Nanobody designs against an HMA domain-containing protein

The target is a bacterial HMA domain-containing protein, with the sequence: MPEITVKGMSCGHCVAAMTKAMASLPGVSGVQVDLGSGRVSYECAAPIPKEDLDRVVKAAGFELAGA

The starting nanobody, numbered sequentially along the chain, is: QVQLQESGGGLVAAGGSLRLSCAASGNSISIYGVGWYRQAPGKERELVASIDTDGDTHYADSVKGRFTISRDNAKNTVYLAMASLKPEDTAVYYCAANELRKKGTTYRADELKFYWGQGTQVTVSS

All structures here, and all reported gains, losses and neutral effects, are computed estimates rather than measurements.

The first design changes isoleucine 31 to aspartate in CDR1, and asparagine 98 to aspartate and glutamate 111 to aspartate in CDR3. It scores above the starting nanobody and becomes the reference, the best design so far. Asp98 still packs against target His13, as Asn98 does, and adds a hydrogen bond to the backbone of target Gly12. Binder Leu112 also picks up target Ala16. Positions 31 and 111 make no stable contact before or after. A carboxylate suits the exposed backbone NH groups at the start of a helix, so Asp98 is the likeliest contributor, although it is not isolated here.

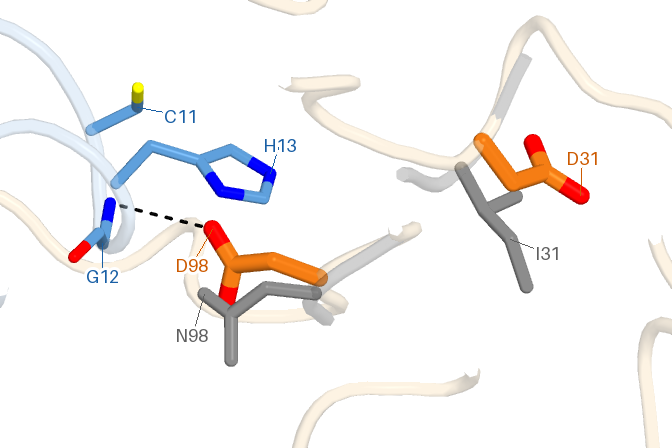
Asparagine 98 to aspartate and isoleucine 31 to aspartate, shown with target Cys11, Gly12 and His13, with old side chains in gray, new ones in orange and target residues in blue. Each close-up shows one of several predicted models, with close polar atoms joined by dashes; the text goes by what most predictions agree on, which may be fewer bonds.

Alanine 97 to histidine and arginine 108 to tyrosine, both in CDR3, are together predicted to be strongly deleterious, and the reference stays. In the reference, Ala97 only grazes target His13, while Arg108 rests against target Gln32. The variant has no reliable pose, so its contacts cannot be read. A histidine ring may crowd the base of CDR3, but either substitution could be responsible.

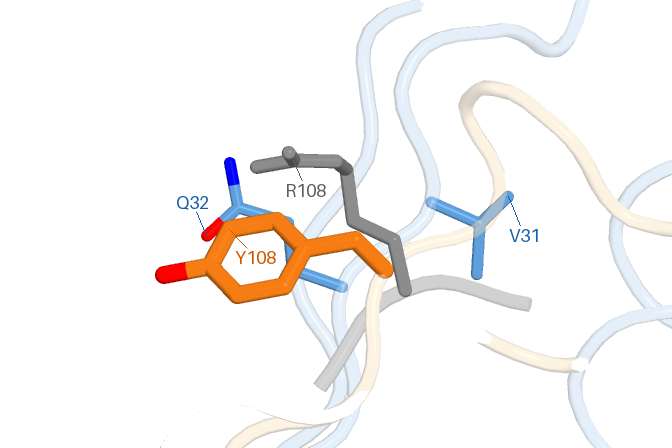
Arginine 108 to tyrosine, shown with target Val31 and Gln32.

With glycine 33 to alanine in CDR1, the modelled interface improves, and this design becomes the reference. The backbone hydrogen bond to target His13 is kept, and the new methyl group packs against target Cys11, in the loop just before the helix. It probably fills a small gap, and may also steady CDR1, since alanine is less flexible than glycine.

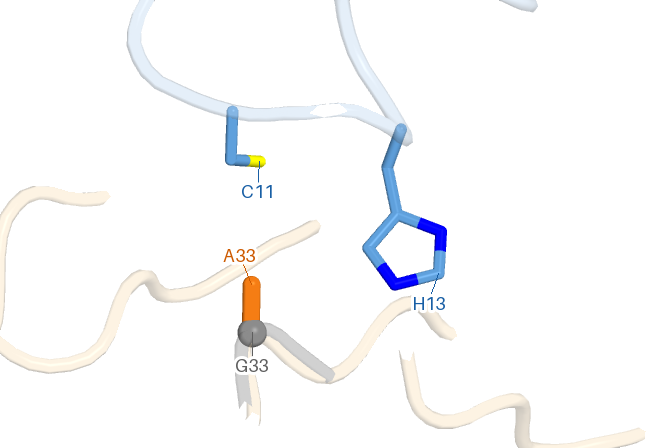
Glycine 33 to alanine, shown with target Cys11 and His13.

The next design pairs alanine 96 to tyrosine with leucine 112 to glycine in CDR3. It scores far below the reference and is dropped. In the reference, the Ala96 backbone hydrogen-bonds to target His13, and Leu112 covers target Gly12, Val15 and Ala16. No dependable pose emerges for the variant. Crowding near His13 and loss of nonpolar cover on the helix are both plausible causes.

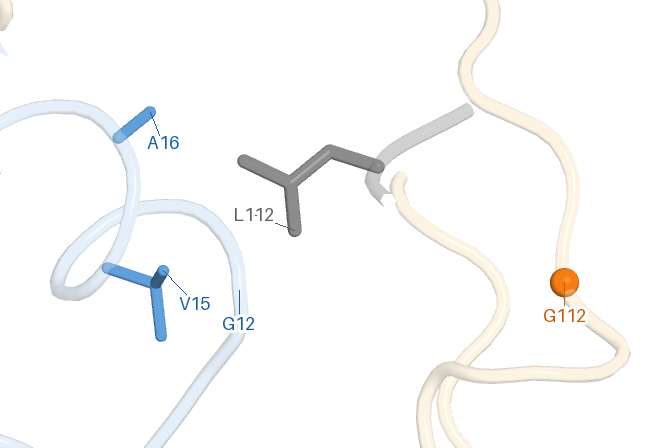
Leucine 112 to glycine, shown with target Gly12, Val15 and Ala16, with the variant laid onto the reference pose.

Glycine 104 to proline in CDR3 is predicted to be neutral and is not kept. Both residues merely brush target Asp34 and Gly36. This part of CDR3 seems to accept a more rigid backbone without gaining from it.

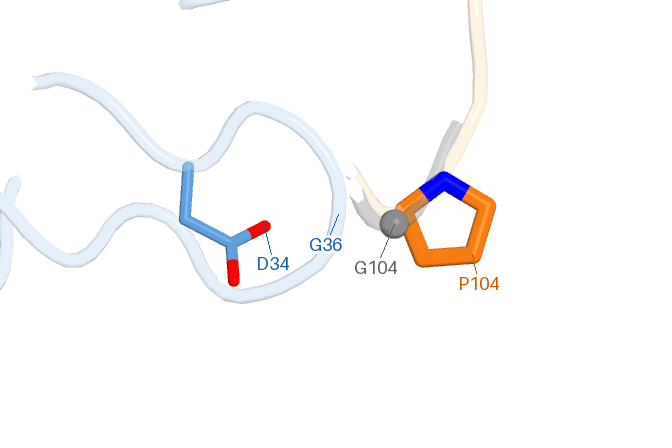
Glycine 104 to proline, shown with target Asp34 and Gly36.

Phenylalanine 114 to tyrosine, also in CDR3, is strongly disfavored by the calculation, so Phe114 stays. The phenylalanine packs against target Gly12, His13 and Ala16. Tyrosine keeps the latter two, but trades the packing on Gly12 for a hydrogen bond to its backbone. The contacts alone do not explain so large a penalty. The hydroxyl may be costly to bury, or may interfere with binder Asp98, which bonds to the same residue in the reference.

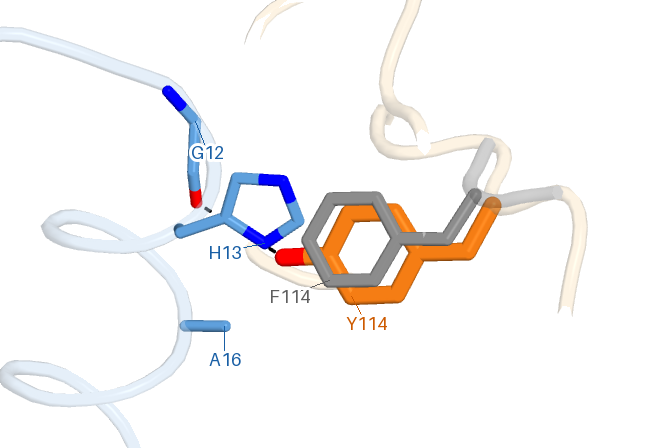
Phenylalanine 114 to tyrosine, shown with target Gly12, His13 and Ala16.

Serine 50 to asparagine and tyrosine 59 to arginine, both in CDR2, score about level with the reference and are not adopted. Asn50 lies against target His13 as Ser50 does, and Arg59, like Tyr59, has only glancing contact with target Ala60 and Gly61. Binder His58 loses its packing on target Cys14, with no evident net cost.

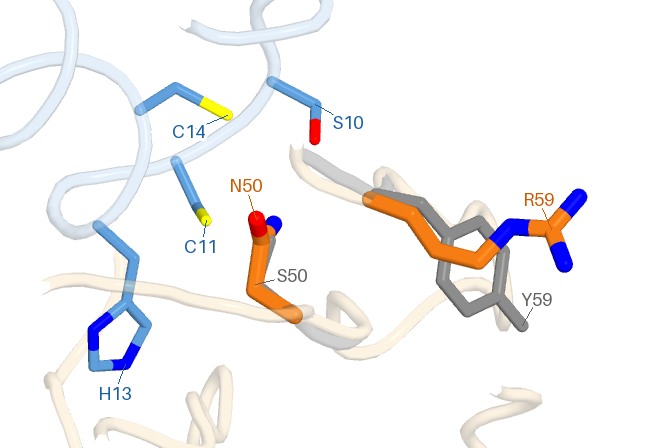
Serine 50 to asparagine and tyrosine 59 to arginine, shown with target Ser10, Cys11, His13 and Cys14.

A design with alanine 33 to isoleucine in CDR1 and glycine 104 to threonine in CDR3 is predicted to bind much worse, and is set aside. It cannot be placed on the target with confidence. In the reference, Ala33 sits against target Cys11 and bonds to His13 through its backbone, whereas Gly104 is peripheral. Since position 104 tolerates proline, the likelier cause is a branched isoleucine in a space suited to a methyl group, though the pair is not separated.

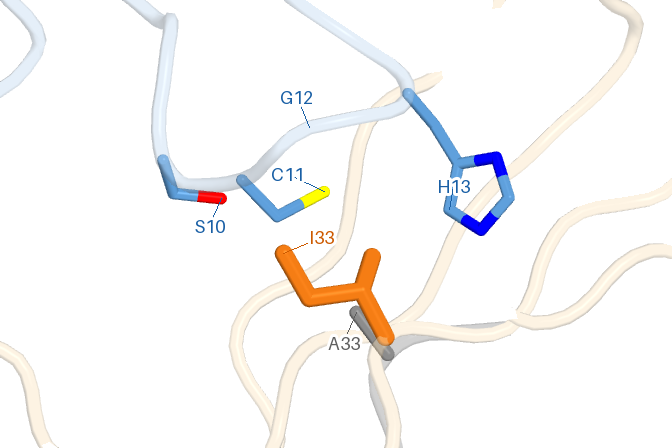
Alanine 33 to isoleucine, shown with target Ser10, Cys11, Gly12 and His13, with the variant laid onto the reference pose.

Aspartate 56 to glycine in CDR2 and threonine 106 to phenylalanine in CDR3 are together predicted to be beneficial, and this design becomes the reference. Thr106 packs only on target Gln32, whereas Phe106 spreads over Gln32, Val33, Asp34 and Arg39 on the target's strands. Nearby, binder Arg101 meets target Leu35, binder Lys103 meets target Gly36, and the binder Gly104 backbone hydrogen-bonds to target Asp34. Position 56 gives up a faint contact with target Ser10. The broader CDR3 footprint could explain the gain, but so could removing a charge or freeing the backbone in CDR2.

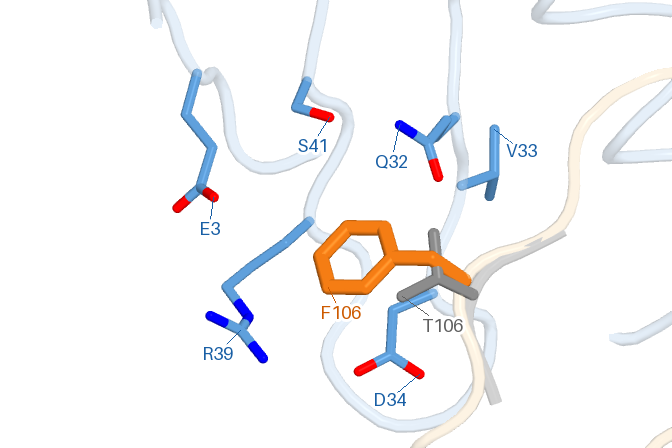
Threonine 106 to phenylalanine, shown with target Glu3, Gln32, Val33, Asp34, Arg39 and Ser41.

With aspartate 98 to proline in CDR3, the modelled interface deteriorates sharply, and Asp98 is retained. The variant yields no trustworthy pose. Proline cannot reproduce the aspartate's hydrogen bond to target Gly12, and its ring may also distort the base of CDR3 beside target His13.

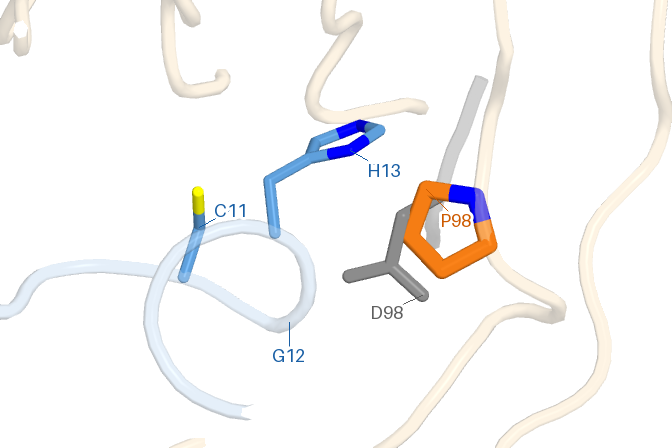
Aspartate 98 to proline, shown with target Cys11, Gly12 and His13.

Glycine 35 to arginine in CDR1, combined with aspartate 98 to phenylalanine, scores far below the reference and is discarded. The placement on the target is again uncertain. In the reference, the Gly35 backbone hydrogen-bonds to target His13 and Asp98 packs against the same residue. Both substitutions put bulk into this close-fitting region, and phenylalanine also removes the polar partner of target Gly12, so either might be enough.

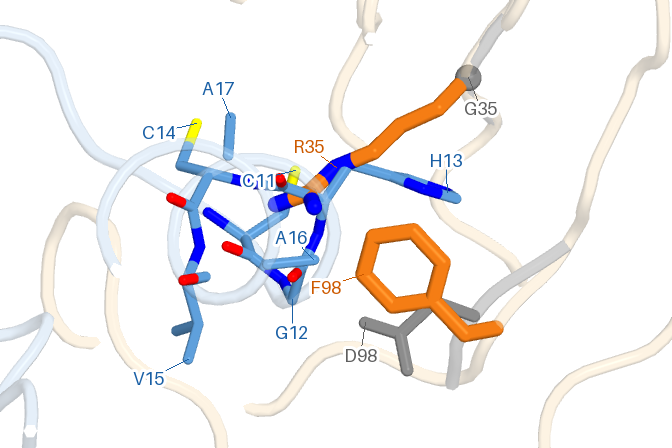
Glycine 35 to arginine and aspartate 98 to phenylalanine, shown with target Cys11 through Ala17, with the variant laid onto the reference pose.

Aspartate 98 to alanine is predicted to be highly deleterious and is not carried forward. Ala98 still touches target His13, but the hydrogen bond to target Gly12 is gone. So are the contacts of binder Arg101, Lys103 and Gly104 with target Leu35, Gly36 and Asp34. Because alanine adds no bulk, this suggests that the polar group at position 98 matters in itself, perhaps by holding the rest of CDR3 in place.

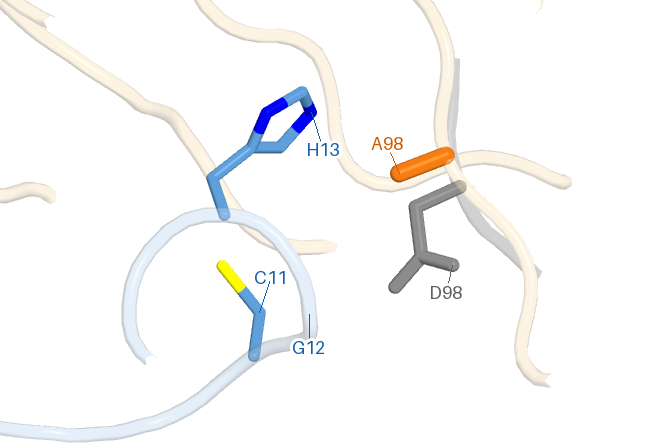
Aspartate 98 to alanine, shown with target Cys11, Gly12 and His13.

Tyrosine 59 to glycine in CDR2 leaves the modelled interface about as good as before, and the reference is unchanged. Either residue only skims target Ala60 and Gly61. Together with the arginine variant, this suggests that the side chain here contributes little to the interface.

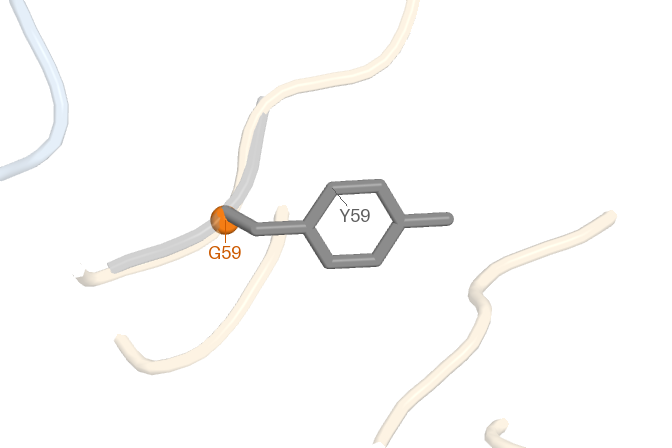
Tyrosine 59 to glycine, with no target residue close enough to be drawn.

Another design combines serine 50 to threonine in CDR2 with phenylalanine 106 to tryptophan and arginine 108 to valine in CDR3. The set is predicted to be neutral and is not kept. Thr50 adds target Cys11 to the packing on His13. Trp106 keeps the phenylalanine's contacts and extends to target Val40 and Ser41, while Val108 still rests on target Gln32. The added contact brings no net benefit, although opposing effects could be cancelling.

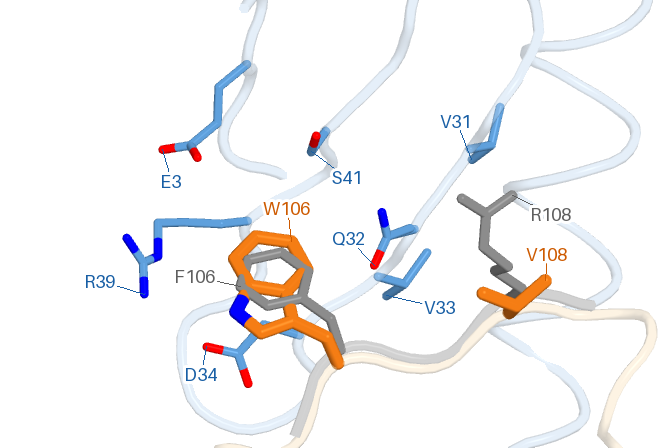
Phenylalanine 106 to tryptophan and arginine 108 to valine, shown with target Glu3, Val31 through Asp34, Arg39 and Ser41.

Aspartate 98 to asparagine, phenylalanine 106 to threonine and aspartate 110 to glutamate, all in CDR3, are heavily disfavored as a set, and the reference stands. The nanobody is modelled on a different part of the target. Asn98 leaves Gly12 and His13 for target Pro47 and the Ile48 backbone, and Thr106 moves to target Glu3. Glu110 grazes target Ala65, whereas Asp110 has no stable partner. Binder Glu44 and Arg45 lose their packing and backbone bond with target Lys20, and binder Arg101 loses target Leu35. Asn98 and Thr106 both occur in the starting nanobody at the original site, so the shift cannot simply be assigned to either.

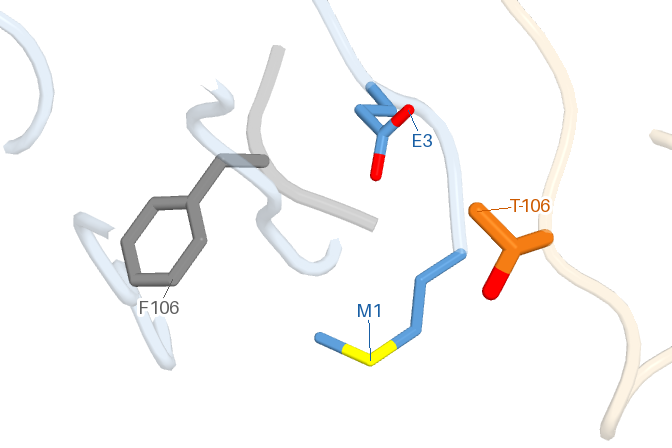
Phenylalanine 106 to threonine, shown with target Met1 and Glu3, with the reference laid onto the variant's pose.

Phenylalanine 106 to serine scores about the same as the reference, which keeps Phe106. Serine makes only light contact with target Gln32, Val33 and Asp34, and the bond from the binder Gly104 backbone to Asp34 is lost. The aromatic ring therefore appears dispensable despite its broad contact. This cautions against crediting Phe106 for the earlier gain, to which Gly56 may have contributed.

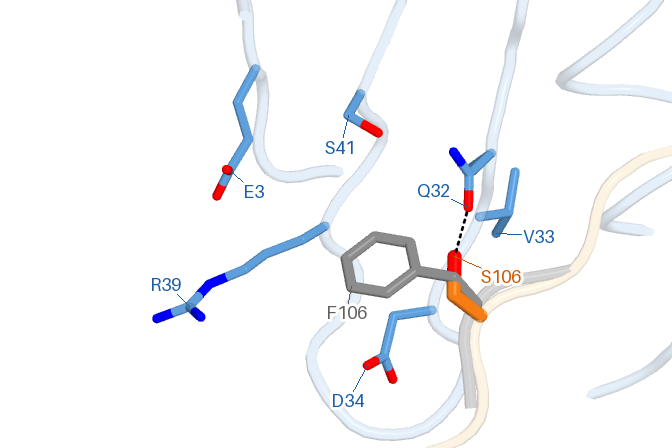
Phenylalanine 106 to serine, shown with target Glu3, Gln32, Val33, Asp34, Arg39 and Ser41.

The best design overall carries Asp31, Ala33, Gly56, Asp98, Phe106 and Asp111. It has a confidently modelled interface and is predicted to bind much better than the starting nanobody. Its sequence is: QVQLQESGGGLVAAGGSLRLSCAASGNSISDYAVGWYRQAPGKERELVASIDTDGGTHYADSVKGRFTISRDNAKNTVYLAMASLKPEDTAVYYCAADELRKKGTFYRADDLKFYWGQGTQVTVSS

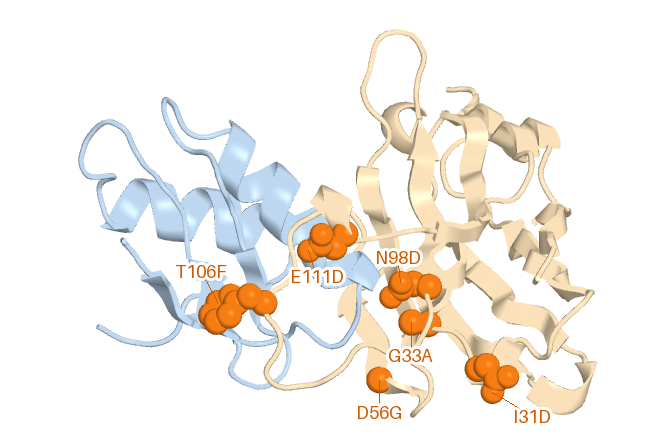
The whole complex, with the target in pale blue, the binder in pale orange and side chains that differ from the start as orange spheres.

The predictions favor a close fit around target His13 and the start of its helix. Binder Ala33, Gly35 and Ala96 bond to His13 through their backbones, and framework Tyr37 and Leu47 help enclose it. Alanine is preferred over glycine at 33, aspartate at 98 supplies a hydrogen bond to target Gly12, and nonpolar Leu112 and Phe114 cover the helix surface. Further contacts, not tested by substitution, join binder Glu44 and Arg45 to target Lys20, binder His58, Asp61 and Lys64 to target Lys58 through Phe62, and the binder Tyr107 backbone to target Val33.

The calculations disfavor replacing Asp98 with a nonpolar residue or adding a hydroxyl to Phe114. Bulky residues at binder positions 33, 35, 96 and 97, and glycine at 112, also look risky, though each appears only alongside another substitution. Positions 50, 59, 104, 106 and 108 accept at least some alternatives, and extra contact alone brings no predicted reward there.